Target, acyl-coenzyme A thioesterase 13 from Poaceae: MGKQEDHRSKDGEVAVEGGPVMDWQLEPGVASKLYDVFTVAGLRVDAIEPGRALICSFTVPTRLTDGSKRMHGGALASLVDLVGSAVFFAGGSPTTGVSLEITISYLNAARANEEIEIDARVLGIGETTGCVTVEVRKKGTGEVIAHGRHTKYLAVSSKL

Starting nanobody (VHH): QVQLQESGGGLVQAGGSLRLSCAASGYIDSIFITGWYRQAPGKEREFVAAILNGGDAGYADSVKGRFTISRDNAKNTVYLQMNSLKPEDTAVYYCAALSISNFGFAYWGQGTQVTVSS

Backbone model:
Amino acid sequence: MGKQEDHRSKDGEVAVEGGPVMDWQLEPGVASKLYDVFTVAGLRVDAIEPGRALICSFTVPTRLTDGSKRMHGGALASLVDLVGSAVFFAGGSPTTGVSLEITISYLNAARANEEIEIDARVLGIGETTGCVTVEVRKKGTGEVIAHGRHTKYLAVSSKL
Amino acid sequence: QVQLQESGGGLVQAGGSLRLSCAASGYIDSIFITGWYRQAPGKEREFVAAILNGGDAGYADSVKGRFTISRDNAKNTVYLQMNSLKPEDTAVYYCAALSISNFGFAYWGQGTQVTVSS
Repeated sequence: MGKQEDHRSKDGEVAVEGGPVMDWQLEPGVASKLYDVFTVAGLRVDAIEPGRALICSFTVPTRLTDGSKRMHGGALASLVDLVGSAVFFAGGSPTTGVSLEITISYLNAARANEEIEIDARVLGIGETTGCVTVEVRKKGTGEVIAHGRHTKYLAVSSKL
Repeated sequence: QVQLQESGGGLVQAGGSLRLSCAASGYIDSIFITGWYRQAPGKEREFVAAILNGGDAGYADSVKGRFTISRDNAKNTVYLQMNSLKPEDTAVYYCAALSISNFGFAYWGQGTQVTVSS
């Protein structure tokens, strides 16, 4: 029951005086940036194979873990989404497109402070679509944490 | 927002050299990749070279050994030194940056023309 609970849990002083909710409600678009920053800040791009792959690393921060210090499945999904989309940029696409389907199989846990590797590779590019696979591994051992498939619509035609 | 401004393009004889510059301004702290892409008439835009936040640099096979990417952090500028230029290097060269703050959205410059005559 600390003194912070008195002032923080309801503490009109911080929450009432322009807290984060009020501030970013006044700036359209800021909310989407907050999600990305909270979720994937710390992502590093280690290698690019042009037209083929993007290899990233990420040290699992405590903020993205559950009570057992396992990385949340939703955070893994966000990495699959972001890095899978970025592969098309790495190949020179002027757009990362919009997601049509993301499928993820969760195979093992990643824990707080572990370094993971996110390996996104192109499976194929059609006329209007592209598909990538994303494998998430523990960087030290190569143990697979998750495997995903990410299909995107890449065309920008307004007639679609 | 991030703004990217390219300079240094032009006409050069085969075997010659050019240096492209890409000056970045705005909210640059969240950029993961800054690099160069090119598009020749009738072809798809293709990766040339990039500075990566987790590694040194990446190069397309077609330019390895001839092109060098570098960065001057004090000026927030990325350079592409292009040596031993070939007519096949003729293209519009775009500076591009990938930032986390826009959910993987890339920022692109306006492009600068490089023309290599034989």

The site combined a target strand around Val45 with helices bearing Asp36, Val40, Asp81, Leu82 and Phe89. In the starting binder, CDR2 residues Asn53 and Gly54 hydrogen-bonded to the target backbone along Leu43 to Val45. Binder Ile33, Tyr37, Ala96, Leu98, Ala106 and Trp108 surrounded target Phe89, while CDR3 Phe103 lay against target Asp36 and Asp81. Numbering is sequential along each chain and follows no antibody scheme.

All structures were computed, so every effect on binding is a prediction rather than a measurement. Each mutant was built on the current lead, the best design up to that point, and compared with it.

## Mutant 1

The mutations p.Phe32Val and p.Asn53Pro gave a predicted loss relative to the starting design. CDR1 Phe32 had rested against target Leu43 and Val45, whereas the smaller valine met Leu82 in a shifted pose. Proline, which has no hydrogen-bond donor, lost the bonds from Asn53 to the target backbone, and the neighbouring Gly54 bond also disappeared. Either mutation could have loosened the hold on the strand.

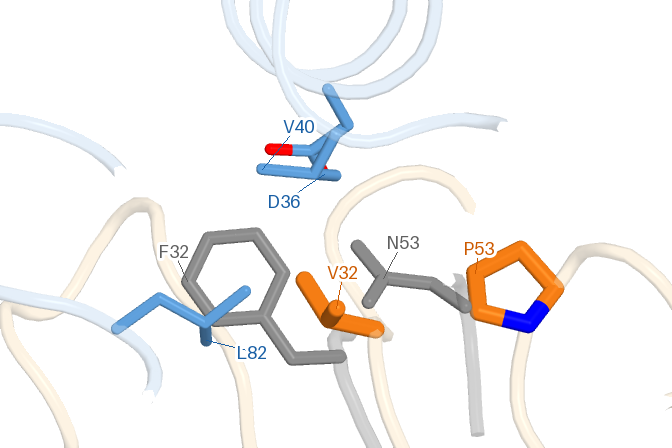
Close-up of p.Phe32Val and p.Asn53Pro, with old side chains in gray overlaid on the new pose, new ones in orange, and target Asp36, Val40 and Leu82 in blue. Dashes in these pictures mark polar contacts in a single prediction; the text counts only contacts that most of the models share.

## Mutant 2

With p.Gly35Ala and p.Ala106Ile, the binder outperformed the starting design in silico and became the current lead. CDR1 Ala35 reached target Phe89, where glycine had made no lasting contact. CDR3 Ile106 kept Phe89 and extended to target Thr95 and Thr96. CDR3 gained further contacts along the helices, although binder Trp108 left Phe89. The added nonpolar bulk probably fitted the ring more closely, but neither mutation was tested alone.

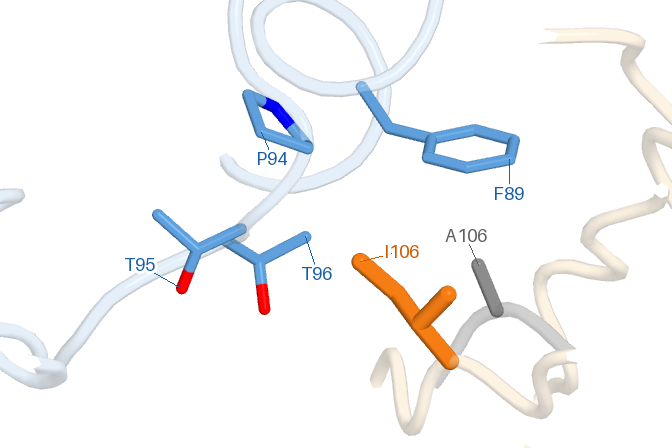
The p.Ala106Ile mutation beside target Phe89, Pro94, Thr95 and Thr96.

## Mutant 3

Combining p.Ile33Ser with p.Ala96Asp produced a large predicted loss. Binder Ile33 had contacted target Val45, Leu54 and Phe89, and Ala96 had also adjoined Phe89. The mutant could not be placed reliably, leaving its contacts unknown. A hydroxyl and a carboxylate were presumably ill suited to this hydrophobic patch, since burying polar groups without partners is costly.

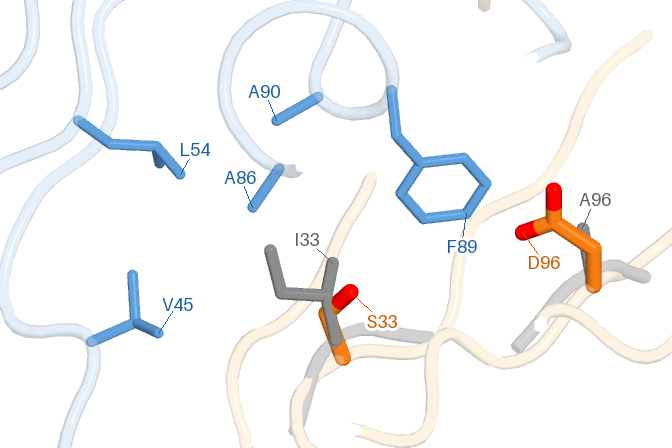
Overlay of p.Ile33Ser and p.Ala96Asp on the earlier pose, with target Val45, Leu54 and Phe89.

## Mutant 4

The mutant carrying p.Gly54Thr, p.Ala96Val and p.Phe103Gln underperformed the current lead by a wide margin in silico. No dependable binding mode emerged. Branched side chains may have crowded the Gly54 backbone bond to target Val45 and the space between Ala96 and target Phe89. Glutamine also replaced a ring that had touched target Tyr35, Val40, Ser78, Asp81 and Leu82.

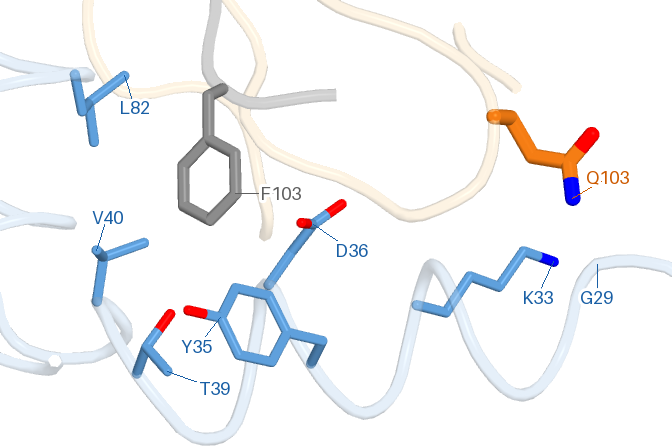
Overlay of p.Phe103Gln on the earlier pose, near target Tyr35, Asp36, Val40 and Leu82.

## Mutant 5

Introducing p.Gly54Ser and p.Ile106Val led to a large predicted loss. Ser54 only grazed target Val45, losing glycine's backbone hydrogen bond, and binder Asn53 lost its bonds to the target backbone too. Val106 retained target Phe89 and Thr95 but not Thr96. The disruption in CDR2 suggested that this turn needed glycine's small size or flexibility, though the shorter residue 106 may have contributed.

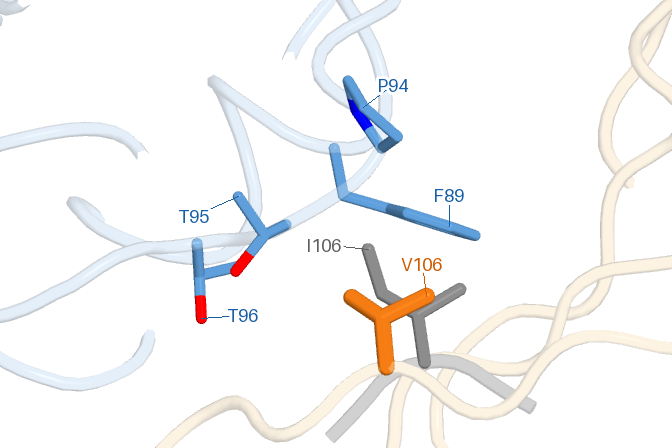
The p.Ile106Val mutation with target Phe89, Thr95 and Thr96.

## Mutant 6

Together, p.Leu52Phe, p.Leu98Gly and p.Ser101Asp underperformed markedly in silico, and the pose was too uncertain to interpret. Binder Leu52 had lain along target Val45, Ala47 and Ile48, and Leu98 against Ala86 and Phe89. Removing the Leu98 side chain could have opened a cavity, while Asp101 may have been repelled by target Asp36, which serine had brushed.

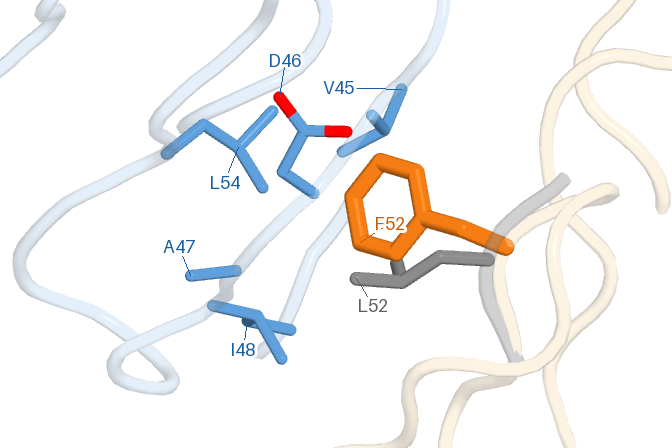
Overlay of p.Leu52Phe on the earlier pose, with target Val45, Ala47 and Ile48.

## Mutant 7

For p.Ala50Ile with p.Phe103His, the result was a predicted loss. CDR2 Ile50 engaged target Ile48 and Phe89, where alanine had only skimmed Ile48, but binder Leu52 and Asn53 each lost part of their hold. His103 hydrogen-bonded to target Asp81 and gave up phenylalanine's broad packing. The new contacts apparently did not repay those surrendered.

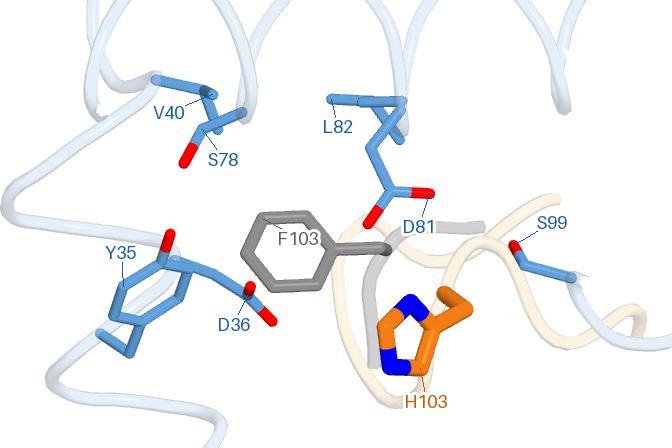
The p.Phe103His mutation among target Tyr35, Val40, Asp81 and Leu82.

## Mutant 8

The pair p.Phe32Asp and p.Leu98Pro brought a large predicted loss, with no trustworthy pose. Binder Phe32 had bridged target Leu43 and Val45 to helical Leu82 and Ala86, a nonpolar surface unlikely to welcome a charge. Proline may also have distorted CDR3 and removed leucine's cover over target Ala86 and Phe89.

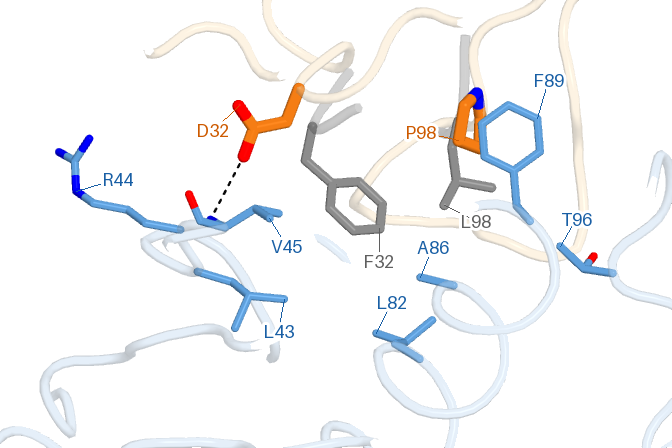
The mutations p.Phe32Asp and p.Leu98Pro near target Leu43, Val45, Ala86 and Phe89.

## Mutant 9

A binder with p.Tyr27Phe and p.Gly58Tyr strongly underperformed in silico. Both positions had been marginal to the interface. CDR1 Phe27 now leaned on target Lys33 and Val37, and CDR2 Tyr58 met target Ala47 and hydrogen-bonded to the Asp46 backbone. The bond between binder Gly54 and target Val45 was lost, which may have mattered, but the contacts did not readily explain so large an effect.

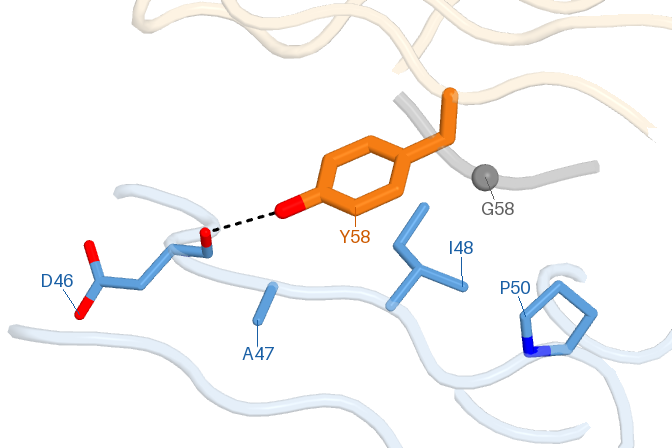
The p.Gly58Tyr mutation beside target Asp46, Ala47, Ile48 and Pro50.

## Mutant 10

Pairing p.Asn53Arg with p.Ile106Asp caused a large predicted loss, and the binder's placement was unresolved. The long arginine may have been unable to reproduce asparagine's bonds to the backbone of target Leu43 and Val45. Aspartate, in the earlier pose, would have put a charge where isoleucine had covered target Phe89.

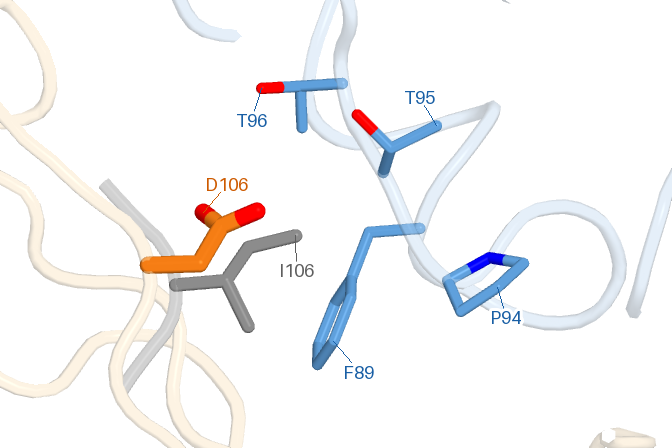
Overlay of p.Ile106Asp on the earlier pose, with target Phe89, Thr95 and Thr96.

## Mutant 11

The mutations p.Leu52Trp, p.Asp56Arg and p.Phe103Trp gave a predicted gain, and all three entered the current lead. Trp52 kept target Val45 and exchanged Ala47 and Ile48 for Arg44. Asp56 had hardly reached target Asp46, whereas Arg56 lay against Val45 and Asp46 and bonded to the latter's backbone, perhaps also relieving charge repulsion. Trp103 sat against target Asp36, Asp81 and Leu82, and its backbone bonded to Thr96.

These changes seemingly outweighed contacts lost by binder Phe32, Ile33 and Asn53, although their separate contributions remained unknown.

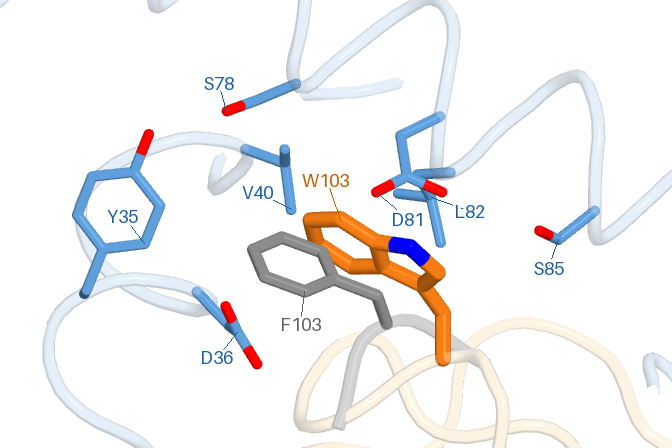
The p.Phe103Trp mutation among target Asp36, Val40, Asp81 and Leu82.

## Mutant 12

Bearing p.Tyr59Leu and p.Gly104Glu, this mutant outperformed the current lead in silico and replaced it. Binder residue 59 stayed at the fringe of target Pro50. Glu104 lost glycine's backbone bond to target Thr96 and only brushed Gly97. Binder Phe32 regained target Leu82, so an indirect adjustment was possible, but contacts at the mutated positions did not explain the gain.

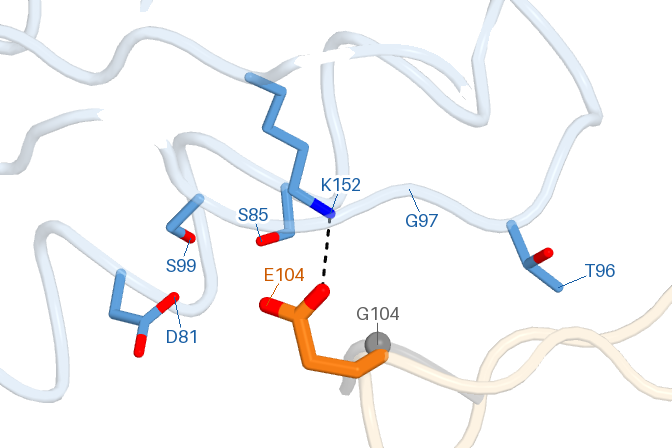
The p.Gly104Glu mutation near target Thr96, Gly97 and Lys152.

## Mutant 13

Making p.Ala50Gly and p.Ala97Thr resulted in a large predicted loss. Gly50 lost alanine's contact with target Ala90, while residue 97 remained peripheral to target Phe89. Binder Trp52 and Asn53 gained contacts, but Phe32, Ile33 and Tyr37 parted from target Leu82, Leu54 and Pro94, respectively. These small mutations may have unsettled the surrounding hydrophobic packing.

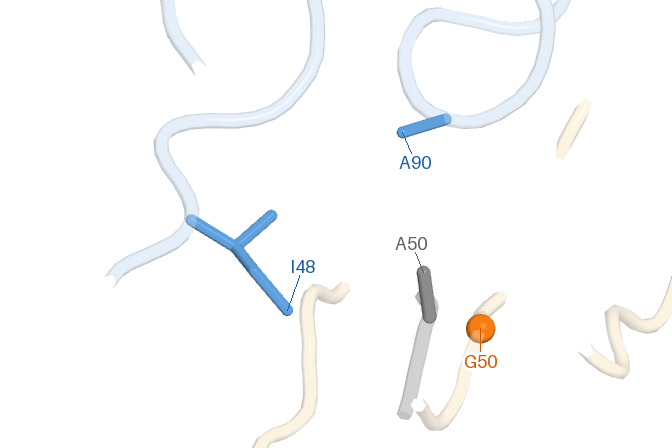
The p.Ala50Gly mutation with target Ile48 and Ala90.

## Mutant 14

The p.Leu98Val and p.Ile106Val combination underperformed in silico. Both valines still met target Phe89, but Val98 no longer reached Ala86. Val106 added target Thr95 and Thr96, and binder Ile100 added target Leu82. The shorter side chains probably enclosed Phe89 less snugly, despite these additional neighbours.

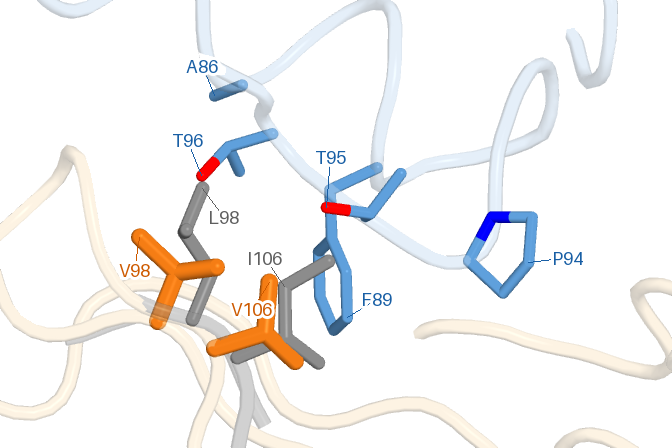
The mutations p.Leu98Val and p.Ile106Val around target Ala86, Phe89, Thr95 and Thr96.

## Mutant 15

With p.Ala96Val and p.Ile100Val came a large predicted loss, and no reliable complex was obtained. Binder Ala96 had touched target Phe89, and Ile100 had touched target Val40. Every mutant that enlarged residue 96 had lost a clear pose, suggesting little room there, although each carried other mutations too.

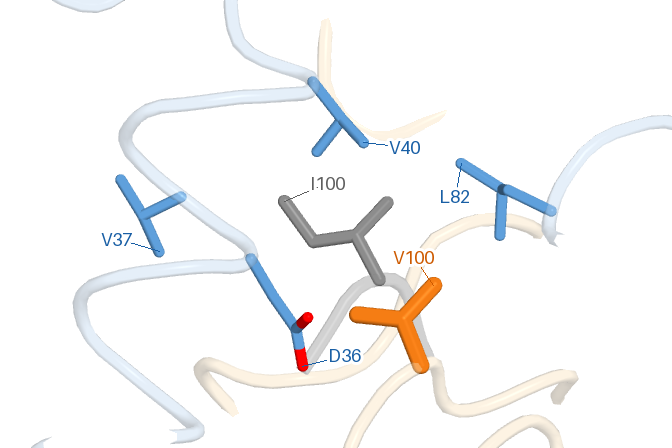
The p.Ile100Val mutation beside target Asp36, Val37, Val40 and Leu82.

## Mutant 16

The mutations p.Ile100Ala and p.Asn102His were roughly neutral in silico and were not retained. Ala100 traded isoleucine's packing against target Val40 for glancing contacts with Asp36, Val40 and Leu82. Neither residue at binder position 102 engaged the target consistently. This tolerance of a smaller residue 100 pointed to p.Ala96Val as the likelier problem in the preceding mutant.

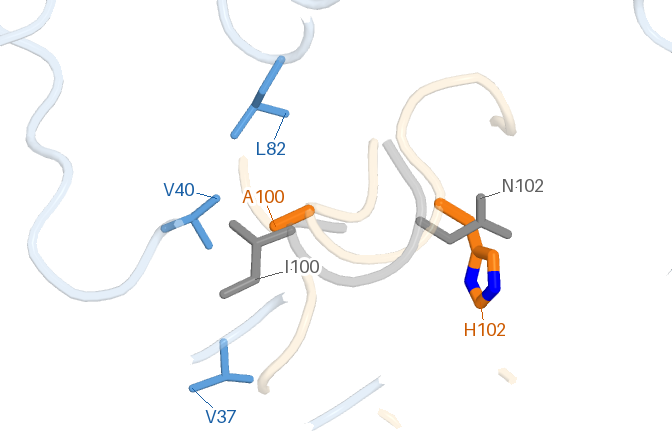
The mutations p.Ile100Ala and p.Asn102His with target Val37, Val40 and Leu82.

## Final design and target preferences

Mutant 12 was the best design overall and far outperformed the starting nanobody in silico. It carried p.Gly35Ala, p.Leu52Trp, p.Asp56Arg, p.Tyr59Leu, p.Phe103Trp, p.Gly104Glu and p.Ala106Ile, and its interface was predicted with confidence.

Final sequence: QVQLQESGGGLVQAGGSLRLSCAASGYIDSIFITAWYRQAPGKEREFVAAIWNGGRAGLADSVKGRFTISRDNAKNTVYLQMNSLKPEDTAVYYCAALSISNWEFIYWGQGTQVTVSS

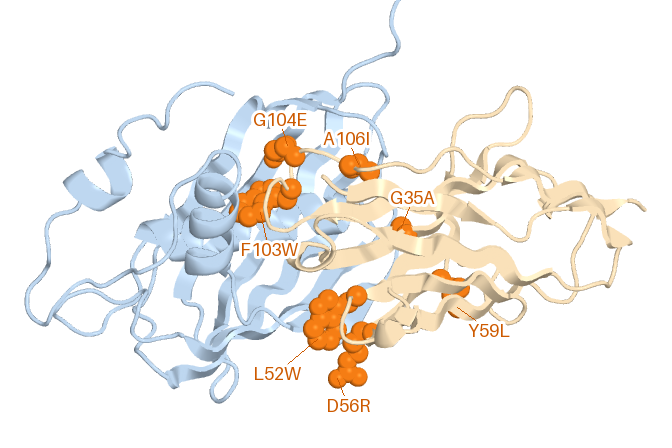
The whole final complex, with the target in pale blue, the binder in pale orange and side chains that differ from the start as orange spheres.

The predictions favored a closely fitted hydrophobic enclosure for target Phe89. The binder supplied larger aliphatic side chains at Ile33, Leu98 and Ile106, small ones at Ala35 and Ala96, and framework Tyr37, which also bonded to the Phe89 backbone. Binder Phe47, Ala50 and Trp108 covered the adjoining target loop, while aromatic Phe32 spanned strand and helix.

On the flanks, the predictions favored a large aromatic at binder position 103, where tryptophan finally combined packing against target Val40 and Leu82 with a hydrogen bond to Asp81. Binder Trp52 and Arg56 held the target strand, with Arg56 supplying the Val45 backbone bond earlier made by Asn53 and Gly54. Binder positions 100 and 102 appeared tolerant.

Because mutations were always combined, the features to avoid were inferred: charged or polar groups in the hydrophobic core, extra bulk at binder position 96, shorter side chains at 32, 98 and 106, and CDR2 changes that broke bonds to the target strand without replacing them.